# A nanobody against the photosystem I assembly protein Ycf3

The target, Ycf3 from flowering plants (possibly a single domain of it): MPRSRINANFIDKTSSIVANILLRIIPTTSGEKKAFTYYRDGTTYSDRGEQAILQGDSEIAEAWFDQAAEYWKQAIALSPGNYIEAHNWLKITRRFE

The starting nanobody: QVQLVESGGGLVQAGDSLRLSCAASGRIDSNYPMGWFRQAPGKERERVASINSRGSYTDYADSVKGRFTISRDNAKRTLYLQMNTLKPEDTAVYYCAAADLRRGRYWGQGTQVTVSS

In silico complex, binder last:
């Protein structure tokens, strides 16, 4: 059924990006826990990259995006069906290769 | 290829609130990080607030923390800035910005905000 210890309690609003992340990331095994850590780190670095590109710092942004890509590839490798937003980002930014 | 049009600026008194809007149009196949910048006469353009493409992370200049709130509606391609407790120091032209992850920033033409004592 669901990954549901937190989610099944009282908050089942799963349409937001944040809610979807929480639903996918509540780990039940050490592999899922490790994948969650990688996913969270990728999100942190992509946020930094987005801040940098918005400020006009494209070289800095590229470095943060490269780091985000490394973490998101690791999360996807450990849990291939669970990080669709990271997968789509890697496609859009052409960072799968 | 993205056009940004700001609205909602005006003349207000110190302590008042304003809400700015920025409508994005053109070829946007994915959401972009967006932000508000401002430029007072004789000063450089400075970041006021930014929001990531997902709408889940925001950042603010220290001078506006607690008073301004950035938000976005990705379905409407619209960025907002709620400005509360306005001060004369907030007087500036406010610009909407969006950044393509690969190509750089796009700017609107700006909307004037003037806060009188």
């Amino acid at each position: 059924m669901p990954r549901s210890r937190i989610n099944a309690n009282f908050i089942d609003k799963t349409s937001s990006i944040v809610a979807n992340i929480l639903l996918r990331i509540i780990p039940t095994t050490s592999g899922e826990k490790k994948a969650f850590t990688y996913y969270r780190d990728g999100t942190t670095y992509s946020d930094r990259g987005e801040q940098a590109i918005l400020q006009g710092d494209s070289e800095i942004a590229e470095a943060w995006f490269d780091q985000a890509a490394e973490y998101w590839k690791q999360a996807i490798a450990l849990s291939p069906g669970n990080y669709i937003e990271a997968h789509n980002w890697l496609k859009i930014t052409r960072r799968f290769e | 290829q993205v056009q940004l049009v700001e609205s909602g600026g005006g003349l207000v008194q110190a302590g008042d609130s304003l809400r700015l809007s920025c409508a994005a149009s053109g070829r946007i196949d994915s959401n972009y990080p967006m932000g508000w910048f401002r430029q007072a006469p004789g000063k450089e353009r400075e970041r006021v607030a930014s929001i990531n493409s997902r709408g889940s992370y925001t950042d603010y200049a220290d001078s506006v923390k607690g008073r301004f709130t950035i938000s976005r509606d990705n379905a409407k391609r619209t960025l907002y800035l709620q400005m509360n407790t306005l001060k004369p120091e907030d007087t500036a032209v406010y610009y909407c910005a969006a950044a393509d992850l690969r190509r750089g920033r796009y700017w609107g033409q700006g909307t004037q905000v003037t806060v009188s004592s």

The site was largely helical, mixing acidic target residues such as Asp47 and Glu50 with nonpolar ones such as Ile53, Leu54 and Phe65, beside a loop bearing Arg94 and Arg95. Numbering is sequential along each chain, not an antibody scheme.

All structures and outcomes were computed by modelling and comparing interfaces; none was measured. Each variant carried one substitution in the nanobody and was judged against the baseline, the best design up to that point.

## 1. Ser30 to Asn

Ser30, in CDR1, grazed the target's Ile92. The variant ranked about level with the baseline and was not kept. Asn30 found no steady partner, and a new salt bridge from the nanobody's Arg54 to target Glu85 brought no net advantage.

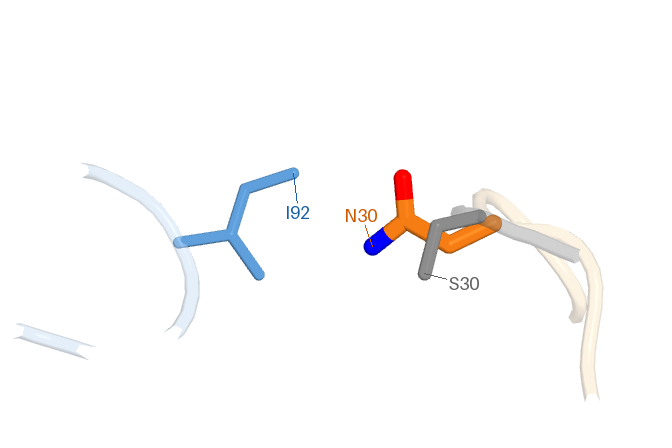
Ser30 to Asn near Ile92, with the old side chain gray, the new one orange and target residues blue. Throughout, dashed lines are the polar contacts of just the one model drawn; some don't hold up in repeat predictions, and the text doesn't count them.

## 2. Gly35 to Val

Gly35, at the end of CDR1, lay just within reach of target Leu54. With valine the design ranked far worse, and the model could not place it reliably. A branched side chain may have had no room here.

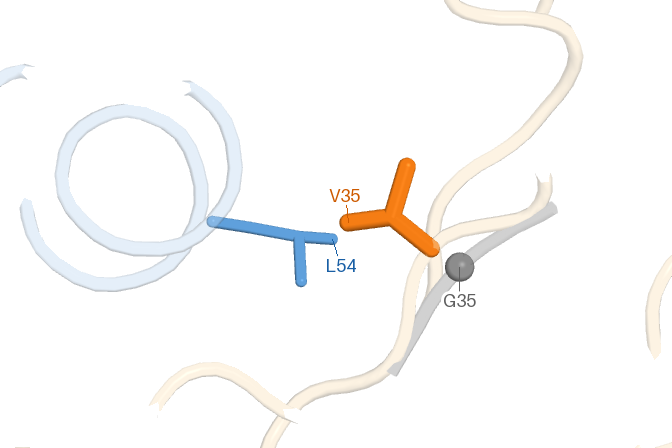
Gly35 to Val, overlaid on the baseline pose, with target Leu54.

## 3. Ala97 to Pro

Ala97, at the base of CDR3, also brushed target Leu54. This variant ranked worse, and its position on the target was uncertain. Proline restricts the backbone and lacks an amide hydrogen, so it may have disturbed the strand leading into the loop.

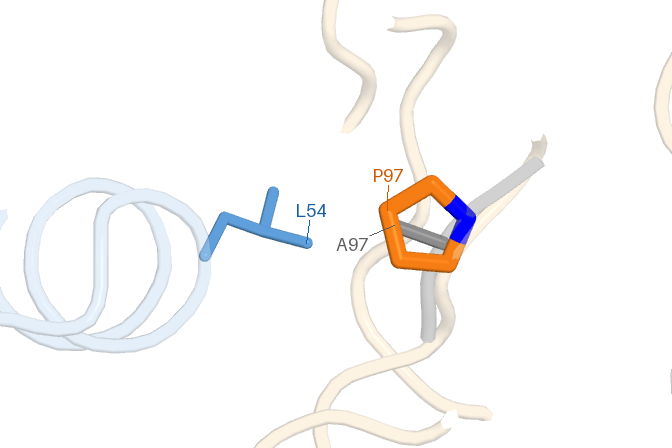
Ala97 to Pro beside target Leu54.

## 4. Arg54 to Val

Arg54, in CDR2, formed a salt bridge with target Asp47. The replacement ranked far worse, and no dependable arrangement of the complex emerged. Short, uncharged valine could not pair with a carboxylate, which probably cost the loop an anchor.

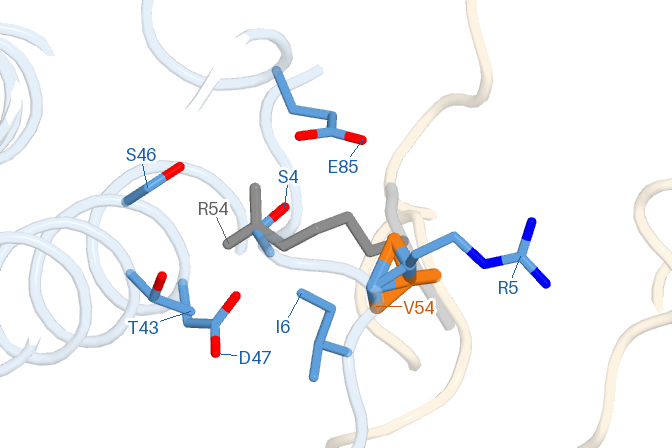
Arg54 to Val, with target residues including Thr43, Asp47 and Glu85.

## 5. Asp100 to Phe

Asp100, in CDR3, made only glancing contact with target Ile53. The variant ranked better and became the baseline.

Phe100 was just as peripheral, but other nanobody residues shifted. Pro33 came against target Ile53, while Arg102 gave up its packing against target Arg94 and gained a salt bridge to Glu62 and a hydrogen bond to the Thr93 backbone. Framework Arg47 lost contact with target Gln55. The benefit was probably indirect, through reshaping CDR3 or removing a negative charge near an acidic surface.

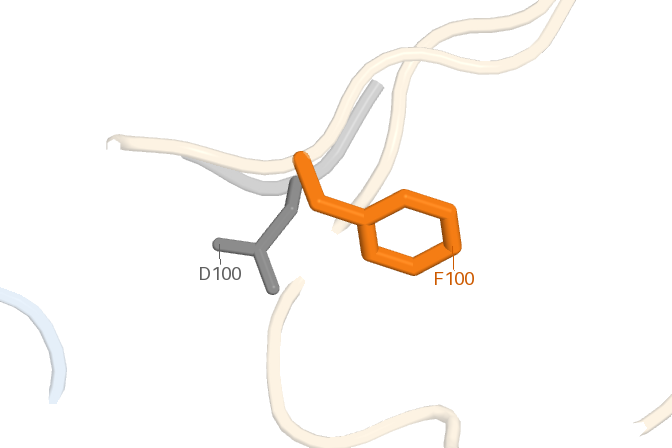
Asp100 to Phe, with no target residue close enough to be drawn.

## 6. Pro33 to Ala

Pro33, in CDR1, rested against target Glu50 and Ile53. Alanine ranked worse. It kept Glu50 and traded Ile53 for Leu54, while the nanobody's Arg102 lost its salt bridge to target Glu62. The proline ring may have filled this space better or steadied the loop.

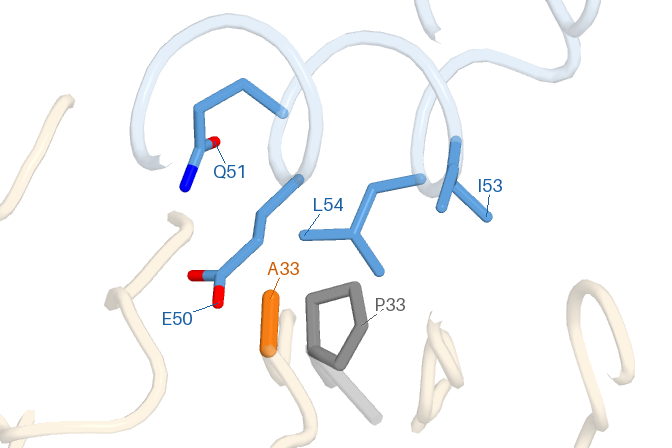
Pro33 to Ala among target Glu50, Gln51, Ile53 and Leu54.

## 7. Leu101 to Ser

Leu101, in CDR3, lay against target Phe65 and Thr93. The serine variant ranked far better and was carried forward, together with Phe100.

Ser101 still met Phe65 but also hydrogen-bonded to target Glu62 and Arg95. A hydroxyl can both donate and accept, which probably suited these opposite charges as leucine could not. Alongside, the nanobody's Arg102 exchanged its salt bridge to Glu62 for a hydrogen bond from its own backbone. In CDR1, Asp29 reached target Ile92, and Pro33 moved from target Ile53 to Leu54.

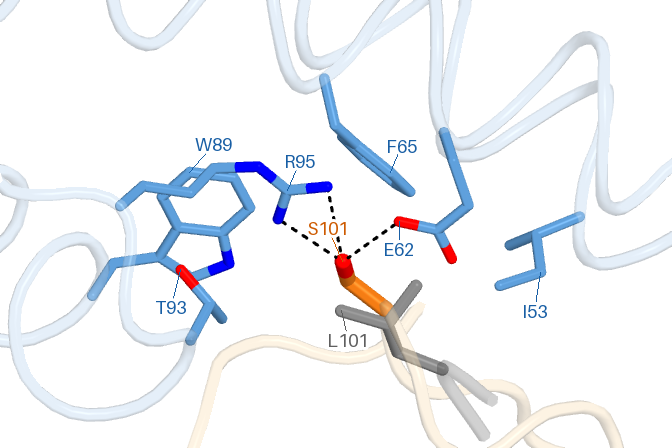
Leu101 to Ser, with target residues including Glu62, Phe65, Thr93 and Arg95.

## 8. Asn31 to Glu

Asn31, in CDR1, lightly touched target Glu50 and Trp89. Glutamate left the design ranking worse. It settled against Trp89, but the nanobody's Asp29 lost target Ile92. An added negative charge may have been unwelcome so near Glu50.

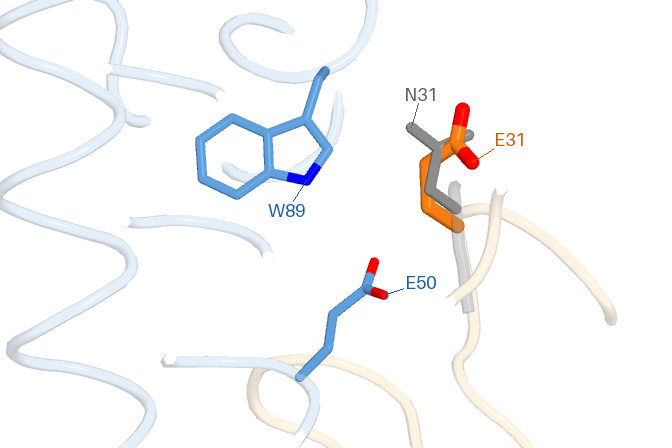
Asn31 to Glu near target Glu50 and Trp89.

## 9. Asn52 to His

Asn52, in CDR2, hydrogen-bonded to target Asp47. The variant ranked far worse, and the nanobody shifted on the target. His52 instead leaned on target Glu50 and Gln51, hydrogen-bonding to the latter. Contacts formed elsewhere, but the nanobody's Asp29, Ala99 and Arg102 lost theirs to target Ile92, Leu54 and the Thr93 backbone, respectively. The bulkier ring apparently could not reproduce the amide's geometry.

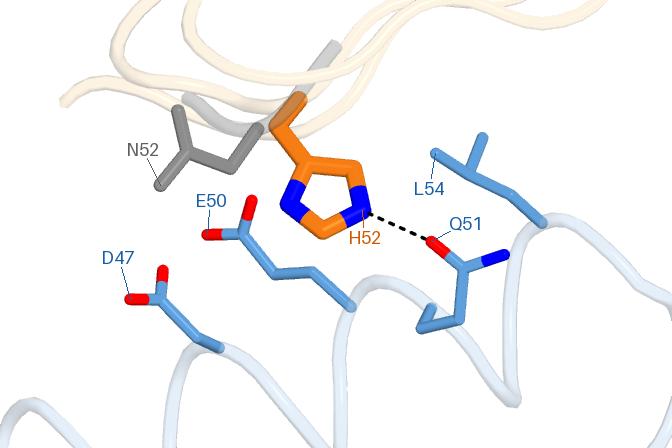
Asn52 to His among target Asp47, Glu50, Gln51 and Leu54.

## 10. Arg105 to Met

Arg105, in CDR3, lay along target Leu54 and hydrogen-bonded to the backbone of Leu54 and Gln55. Methionine ranked far worse, with no trustworthy placement of the nanobody. It offered length but neither charge nor side-chain donors, suggesting that nonpolar contact alone was insufficient.

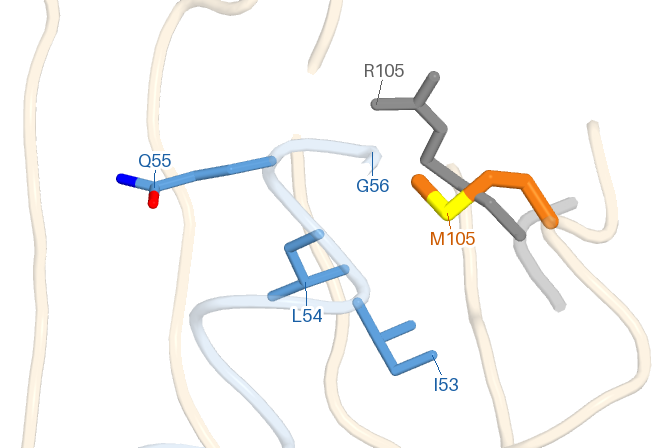
Arg105 to Met beside target Ile53, Leu54, Gln55 and Gly56.

## 11. Ser53 to Tyr

Ser53, in CDR2, held target Glu50 with hydrogen bonds from both backbone and side chain. This substitution ranked worse. Tyr53 kept only the backbone bond, its hydroxyl presumably too far out to replace serine's. The nanobody's Arg105 also lost its bond to target Gln55, and extra packing by CDR1 did not compensate.

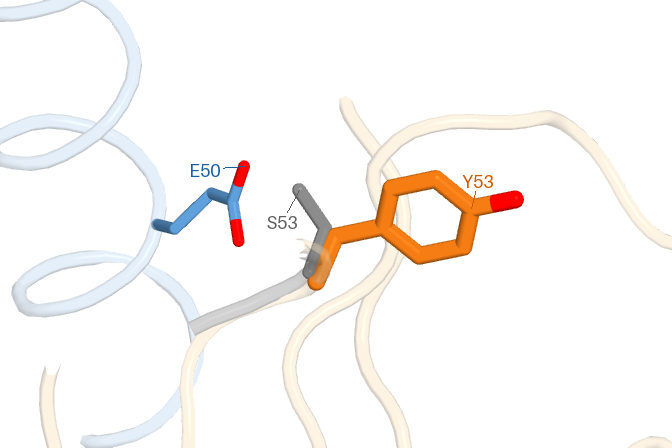
Ser53 to Tyr beside target Glu50.

## 12. Asp29 to Pro

Asp29, in CDR1, sat against target Ile92. The design with proline ranked worse. The Ile92 contact survived, and the nanobody's Asn31 gained one with target Trp89, but Arg102 and Arg105 in CDR3 lost their bonds to the target backbone at Thr93 and Gln55. A stiffer CDR1 may have changed how the nanobody sat.

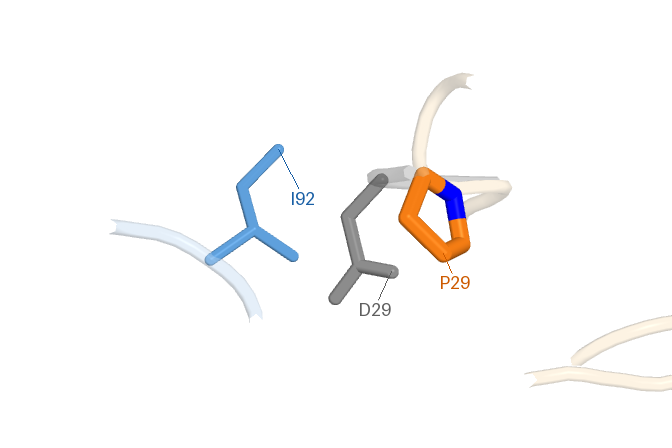
Asp29 to Pro beside target Ile92.

## 13. Arg105 to Lys

Arg105 bridged the target backbone at Leu54 and Gln55. Lysine, though also positive, ranked far worse. It retained the packing and hydrogen bond at Leu54 but missed Gln55. Taken with the methionine result, this suggested a need for arginine's broad guanidinium group, which can donate to two neighbouring carbonyls.

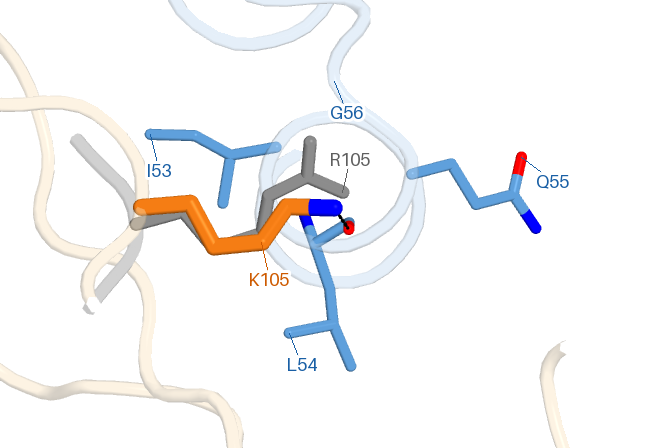
Arg105 to Lys beside target Ile53, Leu54, Gln55 and Gly56.

## 14. Ser30 to Lys

In this baseline, Ser30 nestled against target Ile92. The lysine variant ranked worse. Lys30 only skimmed Ile92, although the nanobody's Asn31 gained contact with target Trp89. Asparagine had been tolerated in the starting design, so lysine's length or charge may have suited this nonpolar neighbour poorly.

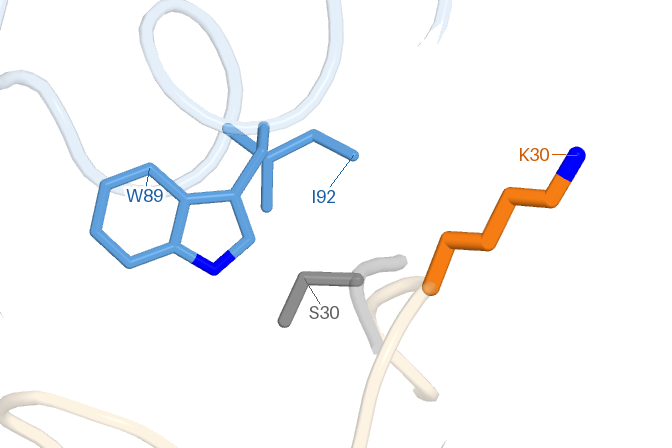
Ser30 to Lys near target Trp89 and Ile92.

## 15. Arg54 to Ala

The nanobody's Arg54 was still paired with target Asp47. Alanine ranked far worse. It made no lasting contact, and the nanobody's Asp29 slipped from target Ile92. Since alanine and valine both fared badly, the missing salt bridge was a likelier cause than valine's branching.

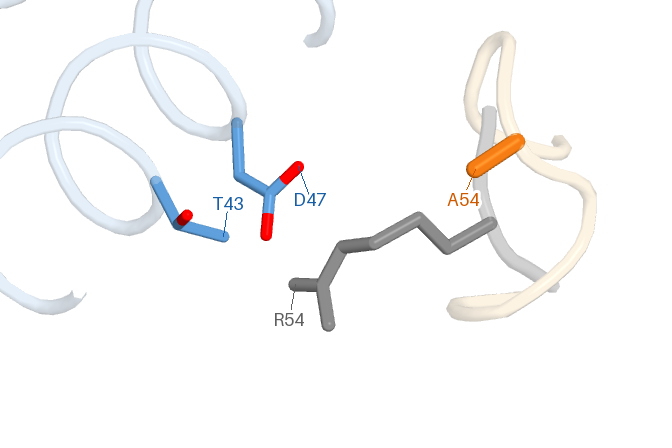
Arg54 to Ala near target Thr43 and Asp47.

## 16. Ser53 to Asn

Ser53 made two hydrogen bonds to target Glu50. With asparagine the design ranked far worse, and the model settled on no reliable complex. Both replacements tried here pointed to a need for serine's short hydroxyl, though the contacts did not explain why asparagine fared worse than the larger tyrosine.

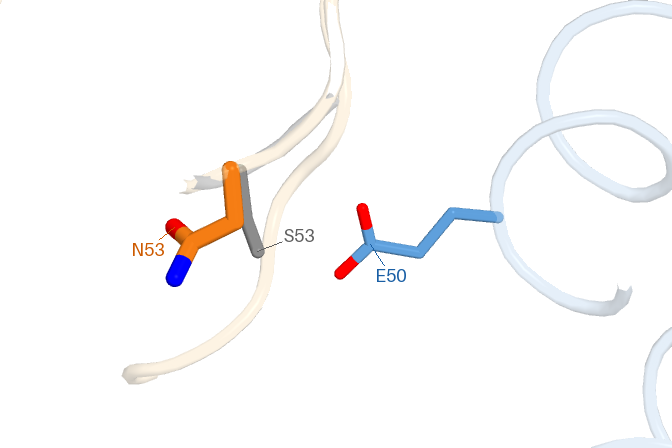
Ser53 to Asn, overlaid on the baseline pose, with target Glu50.

## The final design

The best design was variant 7, carrying Asp100 to Phe and Leu101 to Ser. It ranked far better than the start, and its interface was predicted with confidence.

Its sequence: QVQLVESGGGLVQAGDSLRLSCAASGRIDSNYPMGWFRQAPGKERERVASINSRGSYTDYADSVKGRFTISRDNAKRTLYLQMNTLKPEDTAVYYCAAAFSRRGRYWGQGTQVTVSS

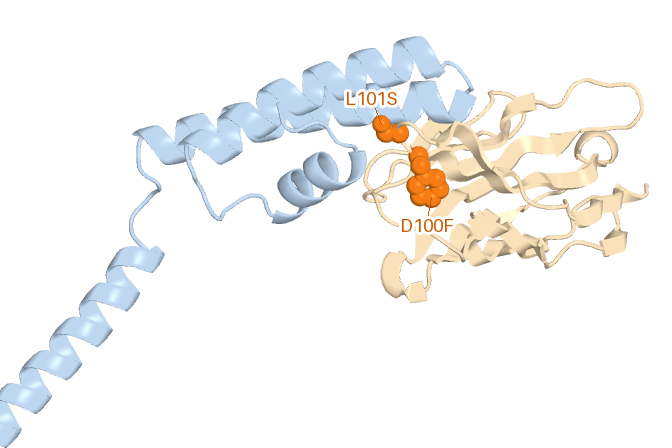
The final complex, with the target pale blue, the nanobody pale orange and the substituted side chains as orange spheres.

## What the predictions favored

On the target's acidic helix, the predictions favored a precise polar set from CDR2: Asn52 and Arg54 for Asp47, and Ser53 for Glu50. The target's Ile53 and Leu54 were covered by the nanobody's compact Ala99 and Pro33, with Arg105 bonding to the target backbone at Leu54 and Gln55.

Between target Glu62 and Arg95, nanobody position 101 did better with a small hydroxyl than with leucine. Next to it, position 100 preferred phenylalanine to aspartate despite little direct contact. The nanobody's Arg102, never substituted, reached target Glu62, Asp66 and Thr93 in the final model.

The predictions disfavored enlarging nanobody Gly35, Asn52 or Ser53, shortening Arg54, replacing Pro33 with alanine, and exchanging Arg105 even for lysine. Proline at 29 or 97, lysine at 30 and glutamate at 31 also ranked worse. Extra packing did not make up for lost hydrogen bonds at the main polar anchors.